Target, a bacterial RelE/StbE family mRNA interferase toxin from a type II toxin-antitoxin system: MVETPRFRRMFRKHVRRDPALRVRIEQTLHLMSEDAFAPSLATHKLSGDLFGLLACSCGYDCRIISTIEVDDVAQQEVVLLLSIGTHEEVY

Starting binder: NLLNELKKEVEKSIKENIKEAKKIKKADPAPFRALLKIMEKIRKSVQSYKVESEEAIKAARKLLQTLQDLREIIQEKIREIN

Here is the predicted structure of the unmutated complex.
Amino acid sequence: MVETPRFRRMFRKHVRRDPALRVRIEQTLHLMSEDAFAPSLATHKLSGDLFGLLACSCGYDCRIISTIEVDDVAQQEVVLLLSIGTHEEVY
Amino acid sequence: NLLNELKKEVEKSIKENIKEAKKIKKADPAPFRALLKIMEKIRKSVQSYKVESEEAIKAARKLLQTLQDLREIIQEKIREIN
């Protein structure tokens, strides 16, 4: 998985405010690395978004925004982690 | 109008990102190919916005933010190579 600098900044901000959230986010990221569409992630296309950005849940008011691209040469999925935060922060 | 201005900014940002991403092609070929596919998807999405609306403007602005995020990834990888 590839993280944007924006994702890293938002992750640090939220973990600094709520250290218990770190464990939930790290568990979510681990699950995404195994299967971005695992049922517990509730991965879905963002409403009104024509590009196809995906949101998945990392807790009550916690969303991870990503996009996924398949690399046929390496036969792997490349997951870009774009942002993380509350519904208002990411929508 | 605002939508047309956003479309121009998106196209400019895509061209700049592709130019920069070519610098990482040798060192990181899979991320390079993924970035090209993402840029093309963004271009197609923005080109599909025909009628100015709040939803189209909001979507185009999110894609500009996405392009800036991708630019930062590209620049980081260039620095790592050098």

The target's site includes a hydrophobic patch (L50, F51, L53, L80, L82), an acidic stretch (E69, D71, D72), and an N-terminal segment where V2, T4 and P5 precede R6, R8 and R9. The binder faces it with helices 2 and 3.

Every structure and outcome here is computed, and none comes from a laboratory measurement. Each step edits the incumbent, the best binder so far, and is judged against it.

## Step 1

Q: What do I42->L, S45->F and T66->V do together?

A: They are predicted to weaken binding. Binder I42 and S45 originally meet target F51, while T66 grazes target L53 and L82. The variant cannot be placed reliably, so crowding by the bulky phenylalanine is only a possibility.

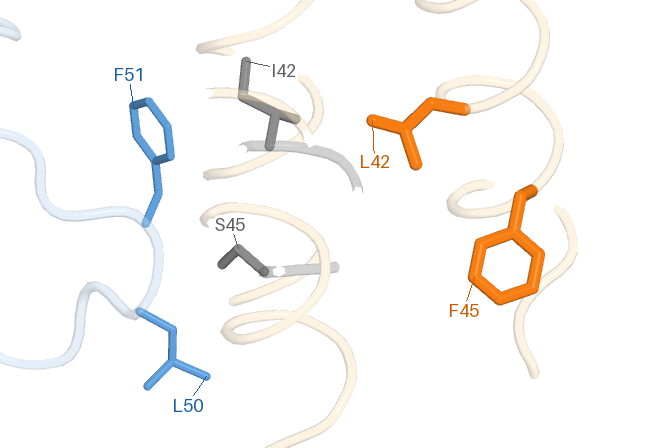
S45->F and I42->L by target L50 and F51, with old side chains gray, new ones orange and target residues blue. The close-ups each come from a single predicted structure, whose polar contacts are dashed; the discussion ignores those that don't recur across predictions.

## Step 2

Q: How does A30->N, in helix 2, fare?

A: Predicted affinity is lower. The alanine rests against target D71, but the asparagine variant has no dependable binding geometry, leaving the cause unclear.

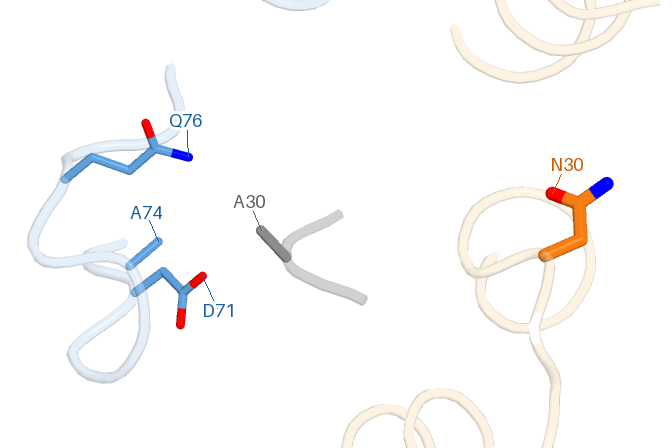
A30->N beside target D71, A74 and Q76.

## Step 3

Q: What about S45->T with D69->E?

A: The predicted effect is negative. Binder S45 lies against target L50 and F51, and binder D69 against target T4 and R6. Both edits keep the chemistry but add a carbon, so space may be tight, though the new contacts are uncertain.

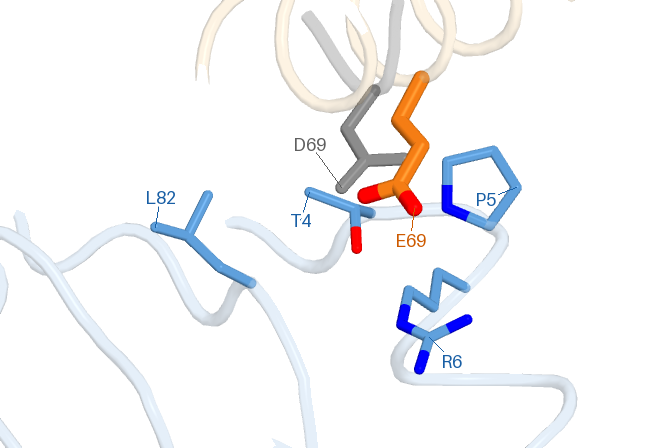
D69->E near target T4, P5 and R6.

## Step 4

Q: What follows from K37->M and E76->N?

A: The pair is predicted to be harmful. Binder K37 hydrogen-bonds to the backbone of target V70, and binder E76 forms a salt bridge with target R8. No trustworthy complex emerges, plausibly because methionine lacks the donor group and asparagine the charge.

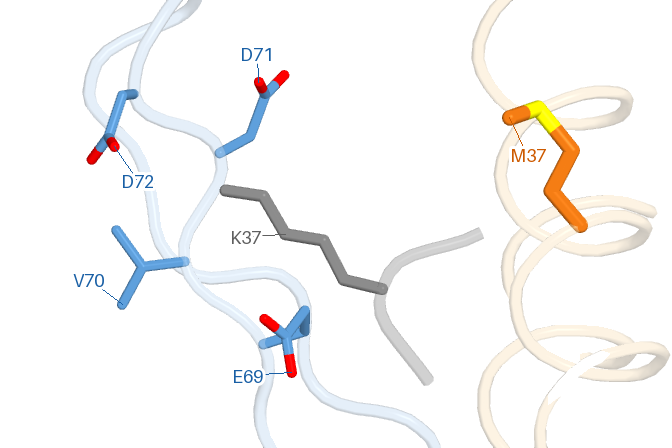
K37->M alongside target E69, V70 and D71.

## Step 5

Q: How do K41->V, E72->D and I73->R compare with the incumbent?

A: Binding is predicted to weaken, so the starting design stays. Valine cannot keep binder K41's salt bridge to target E69, aspartate shortens a side chain touching target P5, and arginine puts charge where isoleucine met target V2 and T4. Any could contribute, and the variant's placement is unresolved.

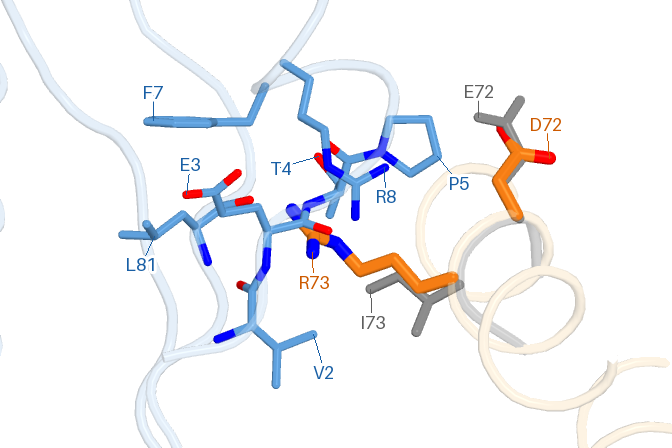
I73->R and E72->D by target V2, T4 and P5.

## Step 6

Q: What does I73->L, in helix 3, do?

A: It is predicted to strengthen binding greatly and is carried forward. Leucine keeps the contacts with target V2 and T4 and adds P5. Binder E76 also reaches that proline, while binder D69 leaves target T4. Moving the side chain's branch away from the backbone probably suits the shape of this segment.

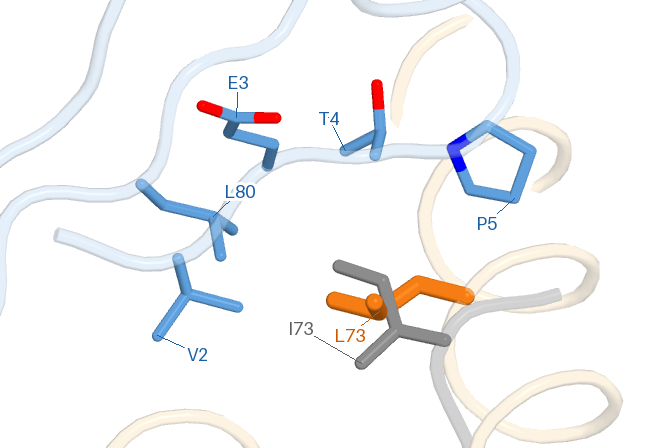
I73->L with target V2, T4 and P5.

## Step 7

Q: What happens with D69->N and K77->A?

A: Predicted affinity falls sharply. In the incumbent, binder D69 forms a salt bridge with target R6, whereas binder K77 only brushes target V2. Neutralizing the aspartate seems the likelier cause, but neither edit is isolated and the new arrangement is uncertain.

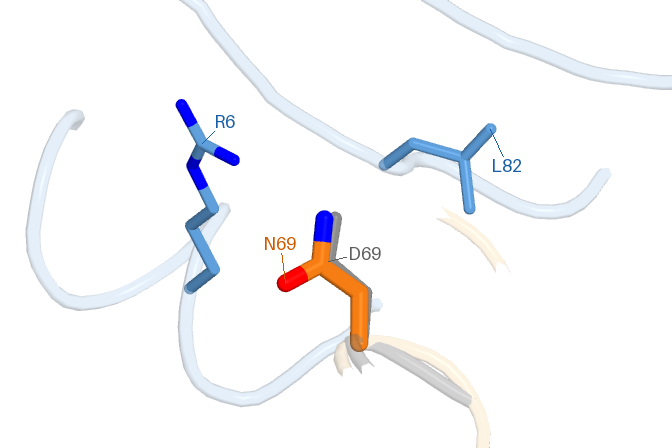
D69->N near target R6 and L82.

## Step 8

Q: And K37->N with E76->W?

A: The predicted effect is strongly negative, with no reliable fit to inspect. Asparagine may fall short of the target V70 backbone that lysine reaches, and tryptophan cannot form glutamate's salt bridge to target R8. The same two polar links are at stake as in step 4.

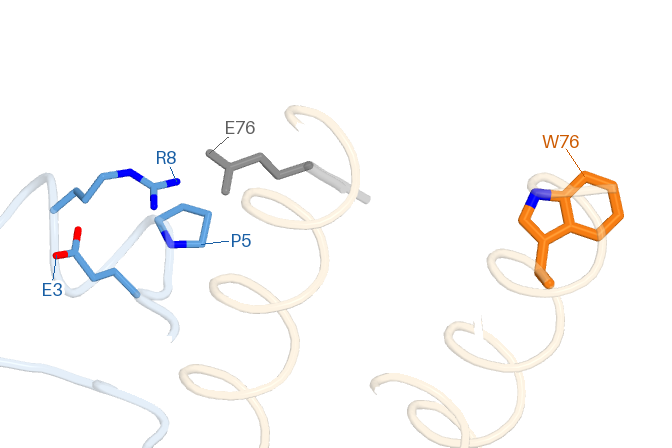
E76->W beside target E3, P5 and R8.

## Step 9

Q: How do A34->K and L73->M fare?

A: They are predicted to be very harmful. Binder A34 sits against target E69 and V78, where lysine may not fit, and flexible methionine may not reproduce leucine's fit on target V2, T4 and P5. The modelled complex is too uncertain to tell.

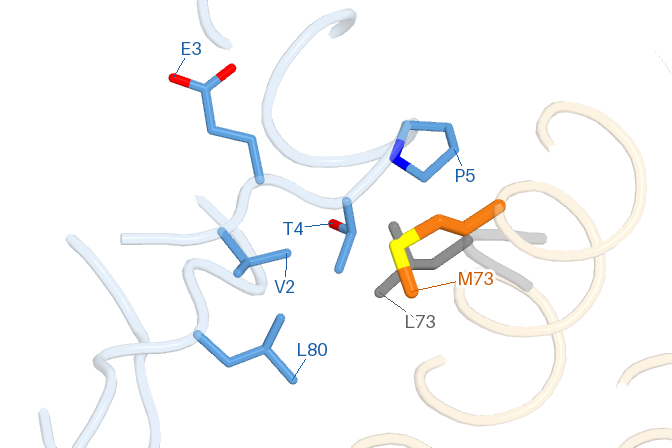
L73->M by target V2, T4 and P5.

## Step 10

Q: What is the effect of A30->Y?

A: It is predicted to be harmless, and the incumbent stays. Alanine skims target D71 and Q76, whereas tyrosine lies against target D71, A74 and V78. Binder K37 also gains a salt bridge to target E69. The contacts do not explain the absence of a gain.

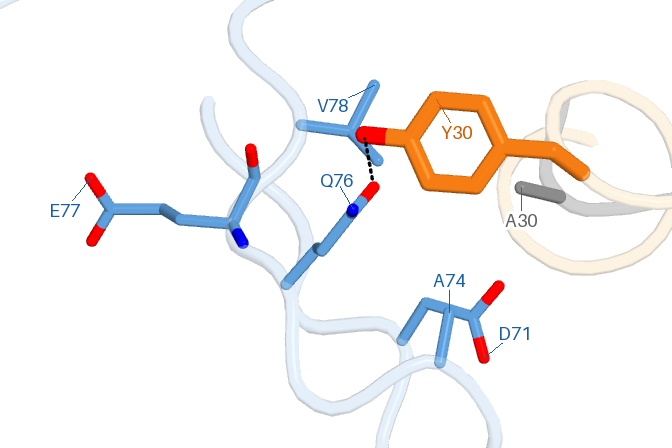
A30->Y with target D71, A74 and V78.

## Step 11

Q: What do A30->H, K37->Y and A59->L yield?

A: Predicted affinity is far lower, and the variant's position is unresolved. Binder A30 and A59 have little contact to lose, so suspicion falls on removing K37's hydrogen bond to target V70, although added bulk at any of the three could matter.

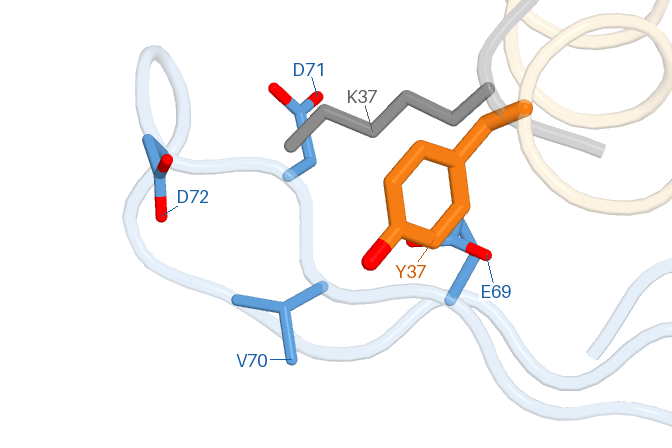
K37->Y near target E69, V70 and D71.

## Step 12

Q: How does I42->V, in helix 2, compare?

A: Predicted affinity is about the same, so I42 remains. Both side chains touch target F51, suggesting that this hydrophobic contact can spare one carbon.

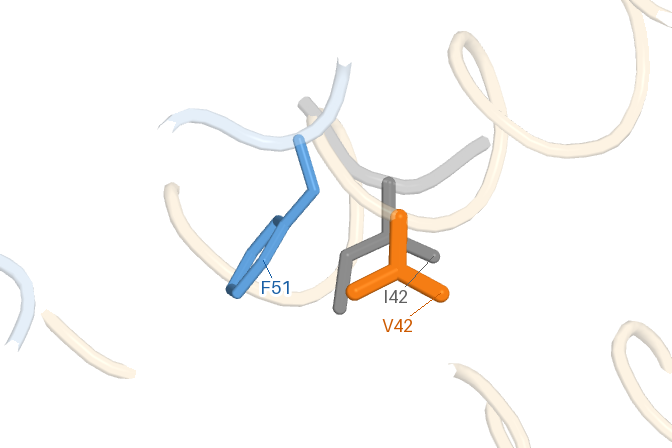
I42->V beside target F51.

## Step 13

Q: What results from R33->N and T66->S?

A: They are predicted to weaken binding greatly. Binder R33 forms a salt bridge with target D71 and leans on target V73, while binder T66 hardly meets the target. Losing arginine's charge and reach is a plausible cause, though the new contacts cannot be established.

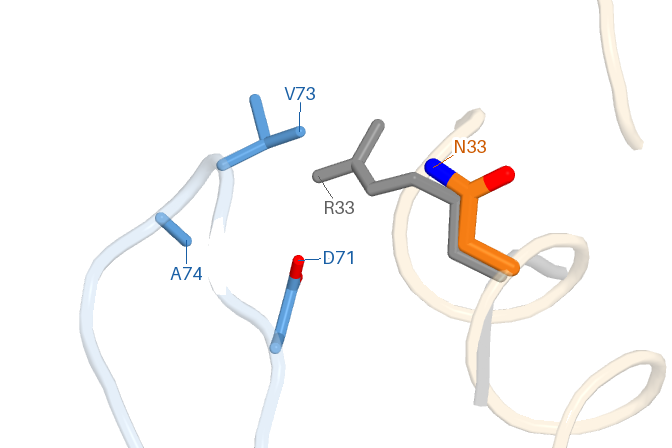
R33->N by target D71, V73 and A74.

## Step 14

Q: What does S45->G, in helix 2, do?

A: It is predicted to be helpful and joins the incumbent. Serine grazes target L50 and F51, and glycine only L50. However, binder A59 now meets target L50 and binder T66 meets target F51, while binder E76 leaves target P5. Removing the side chain may let helix 3 settle onto the hydrophobic patch.

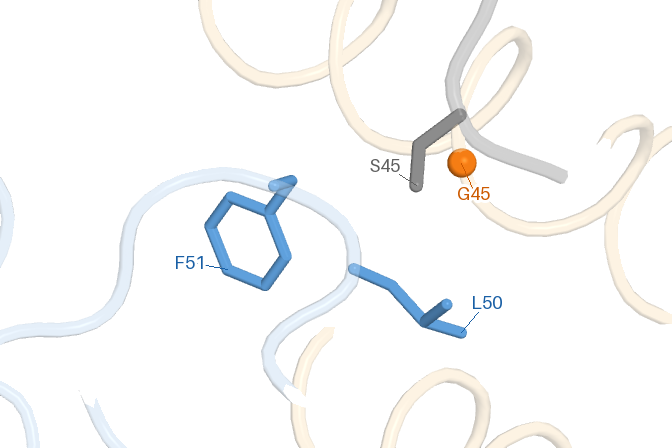
S45->G near target L50 and F51.

## Step 15

Q: What about P31->L, in helix 2?

A: The predicted effect is neutral, and the edit is not kept. Leucine firms up proline's faint contact with target V2, and binder K62 gains a hydrogen bond to the target V90 backbone. Binder I38 and I42 both lose target F51, however, so the changes may cancel.

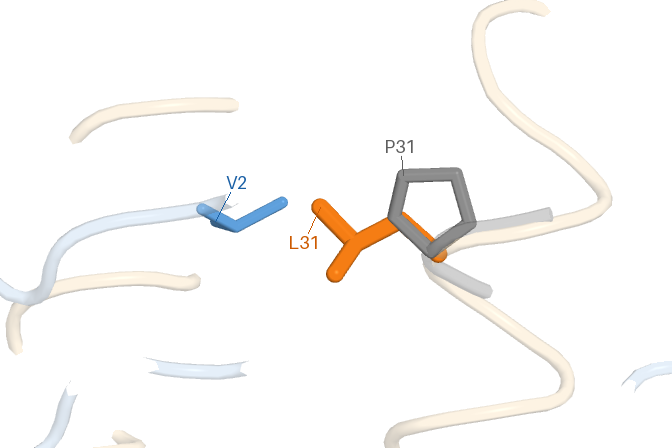
P31->L beside target V2.

## Step 16

Q: How do K62->V, L63->G and T66->L, all in helix 3, fare?

A: Predicted affinity is higher, and all three are kept. Binder V62 contacts target F51 and Y91, where lysine only skimmed Y91. Binder L66 adds target L53 and Y91 to threonine's F51 contact, while binder G63 largely gives up target L50 and F51. Binder D69 also gains a hydrogen bond to target Y91. Broader nonpolar coverage probably helps, perhaps with glycine making room, but no edit can be credited alone.

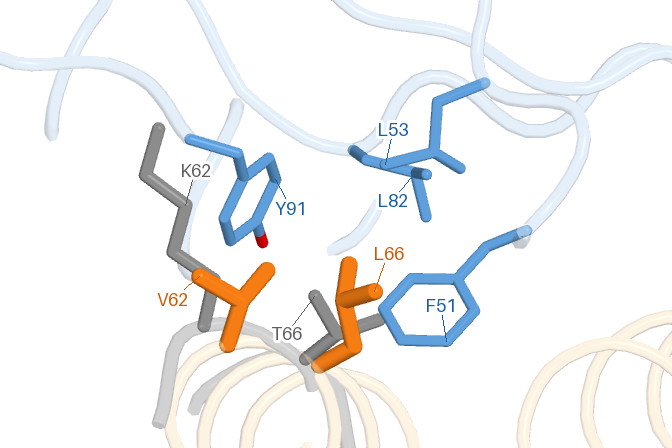
T66->L and K62->V with target F51, L53 and Y91.

## Step 17

Q: What follows from I42->M, L70->I and L73->M?

A: The predicted effect is strongly negative. Binder M42 retains target F51, but I70 loses leucine's light touch on target L82, and M73 trades target V2 for L80. Binder L66 also parts from target Y91. All three edits stay hydrophobic, which suggests that shape matters here.

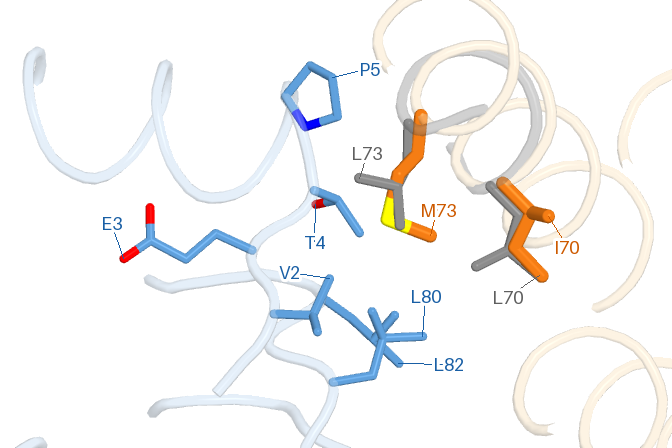
L73->M and L70->I near target V2, P5, L80 and L82.

## Step 18

Q: What do P31->L and I38->F do together?

A: They are predicted to strengthen binding and are carried forward. Binder I38 contacts only target T67, whereas F38 spans target L53, T67, E69 and L82. Binder L31 again meets target V2. The broad ring is probably the main contributor, since P31->L alone made no predicted difference, albeit on an earlier incumbent.

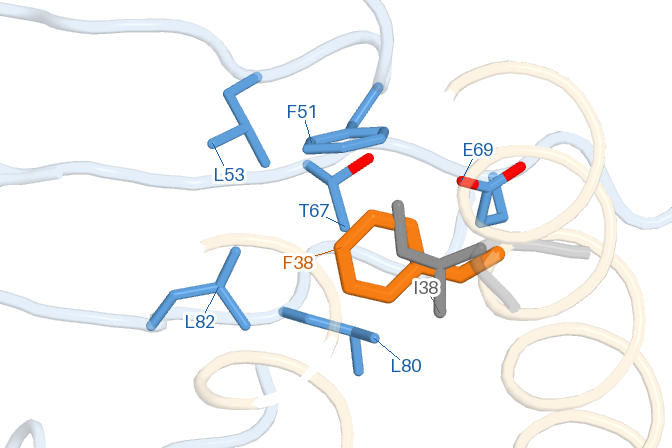
I38->F among target L53, T67, E69 and L82.

## Step 19

Q: How do A34->P, K37->R and G45->N compare?

A: Predicted affinity is lower, so the incumbent stands. Binder P34 keeps target V78 but swaps E69 for D71, R37 exchanges the hydrogen bond to target V70 for a salt bridge with target D72, and N45 meets target F51. Helix strain from proline, the lost hydrogen bond or renewed bulk at position 45 may outweigh these new contacts.

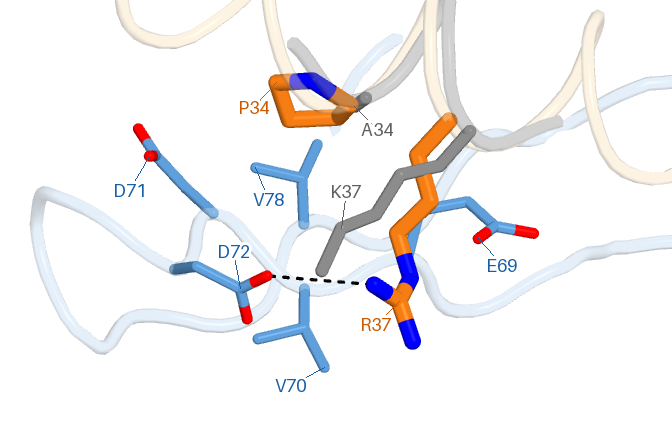
A34->P and K37->R by target E69, V70, D72 and V78.

## What this target wants

The best design carries P31->L, I38->F, S45->G, K62->V, L63->G, T66->L and I73->L, and its predicted affinity is far higher than the starting binder's.

Final binder: NLLNELKKEVEKSIKENIKEAKKIKKADPALFRALLKFMEKIRKGVQSYKVESEEAIKAARVGLQLLQDLRELIQEKIREIN

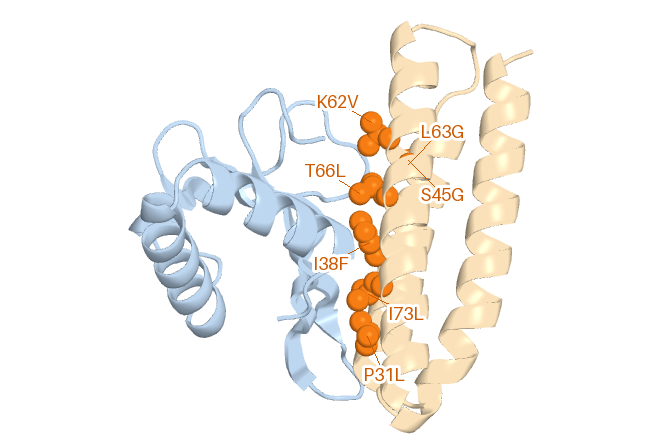
The final complex, with the target pale blue, the binder pale orange and side chains that differ from the start as orange spheres.

The predictions favor a closely fitted hydrophobic face. On the binder, this means leucine at 73 for target V2, T4 and P5, an aromatic ring at 38 for target L53 and L82, and aliphatic side chains at 42, 62 and 66 around target F51. Glycine is favored at 45, and suits 63 in combination with V62 and L66.

They also favor keeping the surrounding polar links: binder R33 and K41 to target D71 and E69, binder K37 to the target V70 backbone, and binder D69, E72 and E76 to target R6, R9 and R8, respectively.

The predictions discourage removing those charges, enlarging position 45, or putting methionine or arginine at 73, although this evidence comes from combined edits. At binder position 30, asparagine is predicted to be harmful, and tyrosine's extra contacts bring no predicted benefit.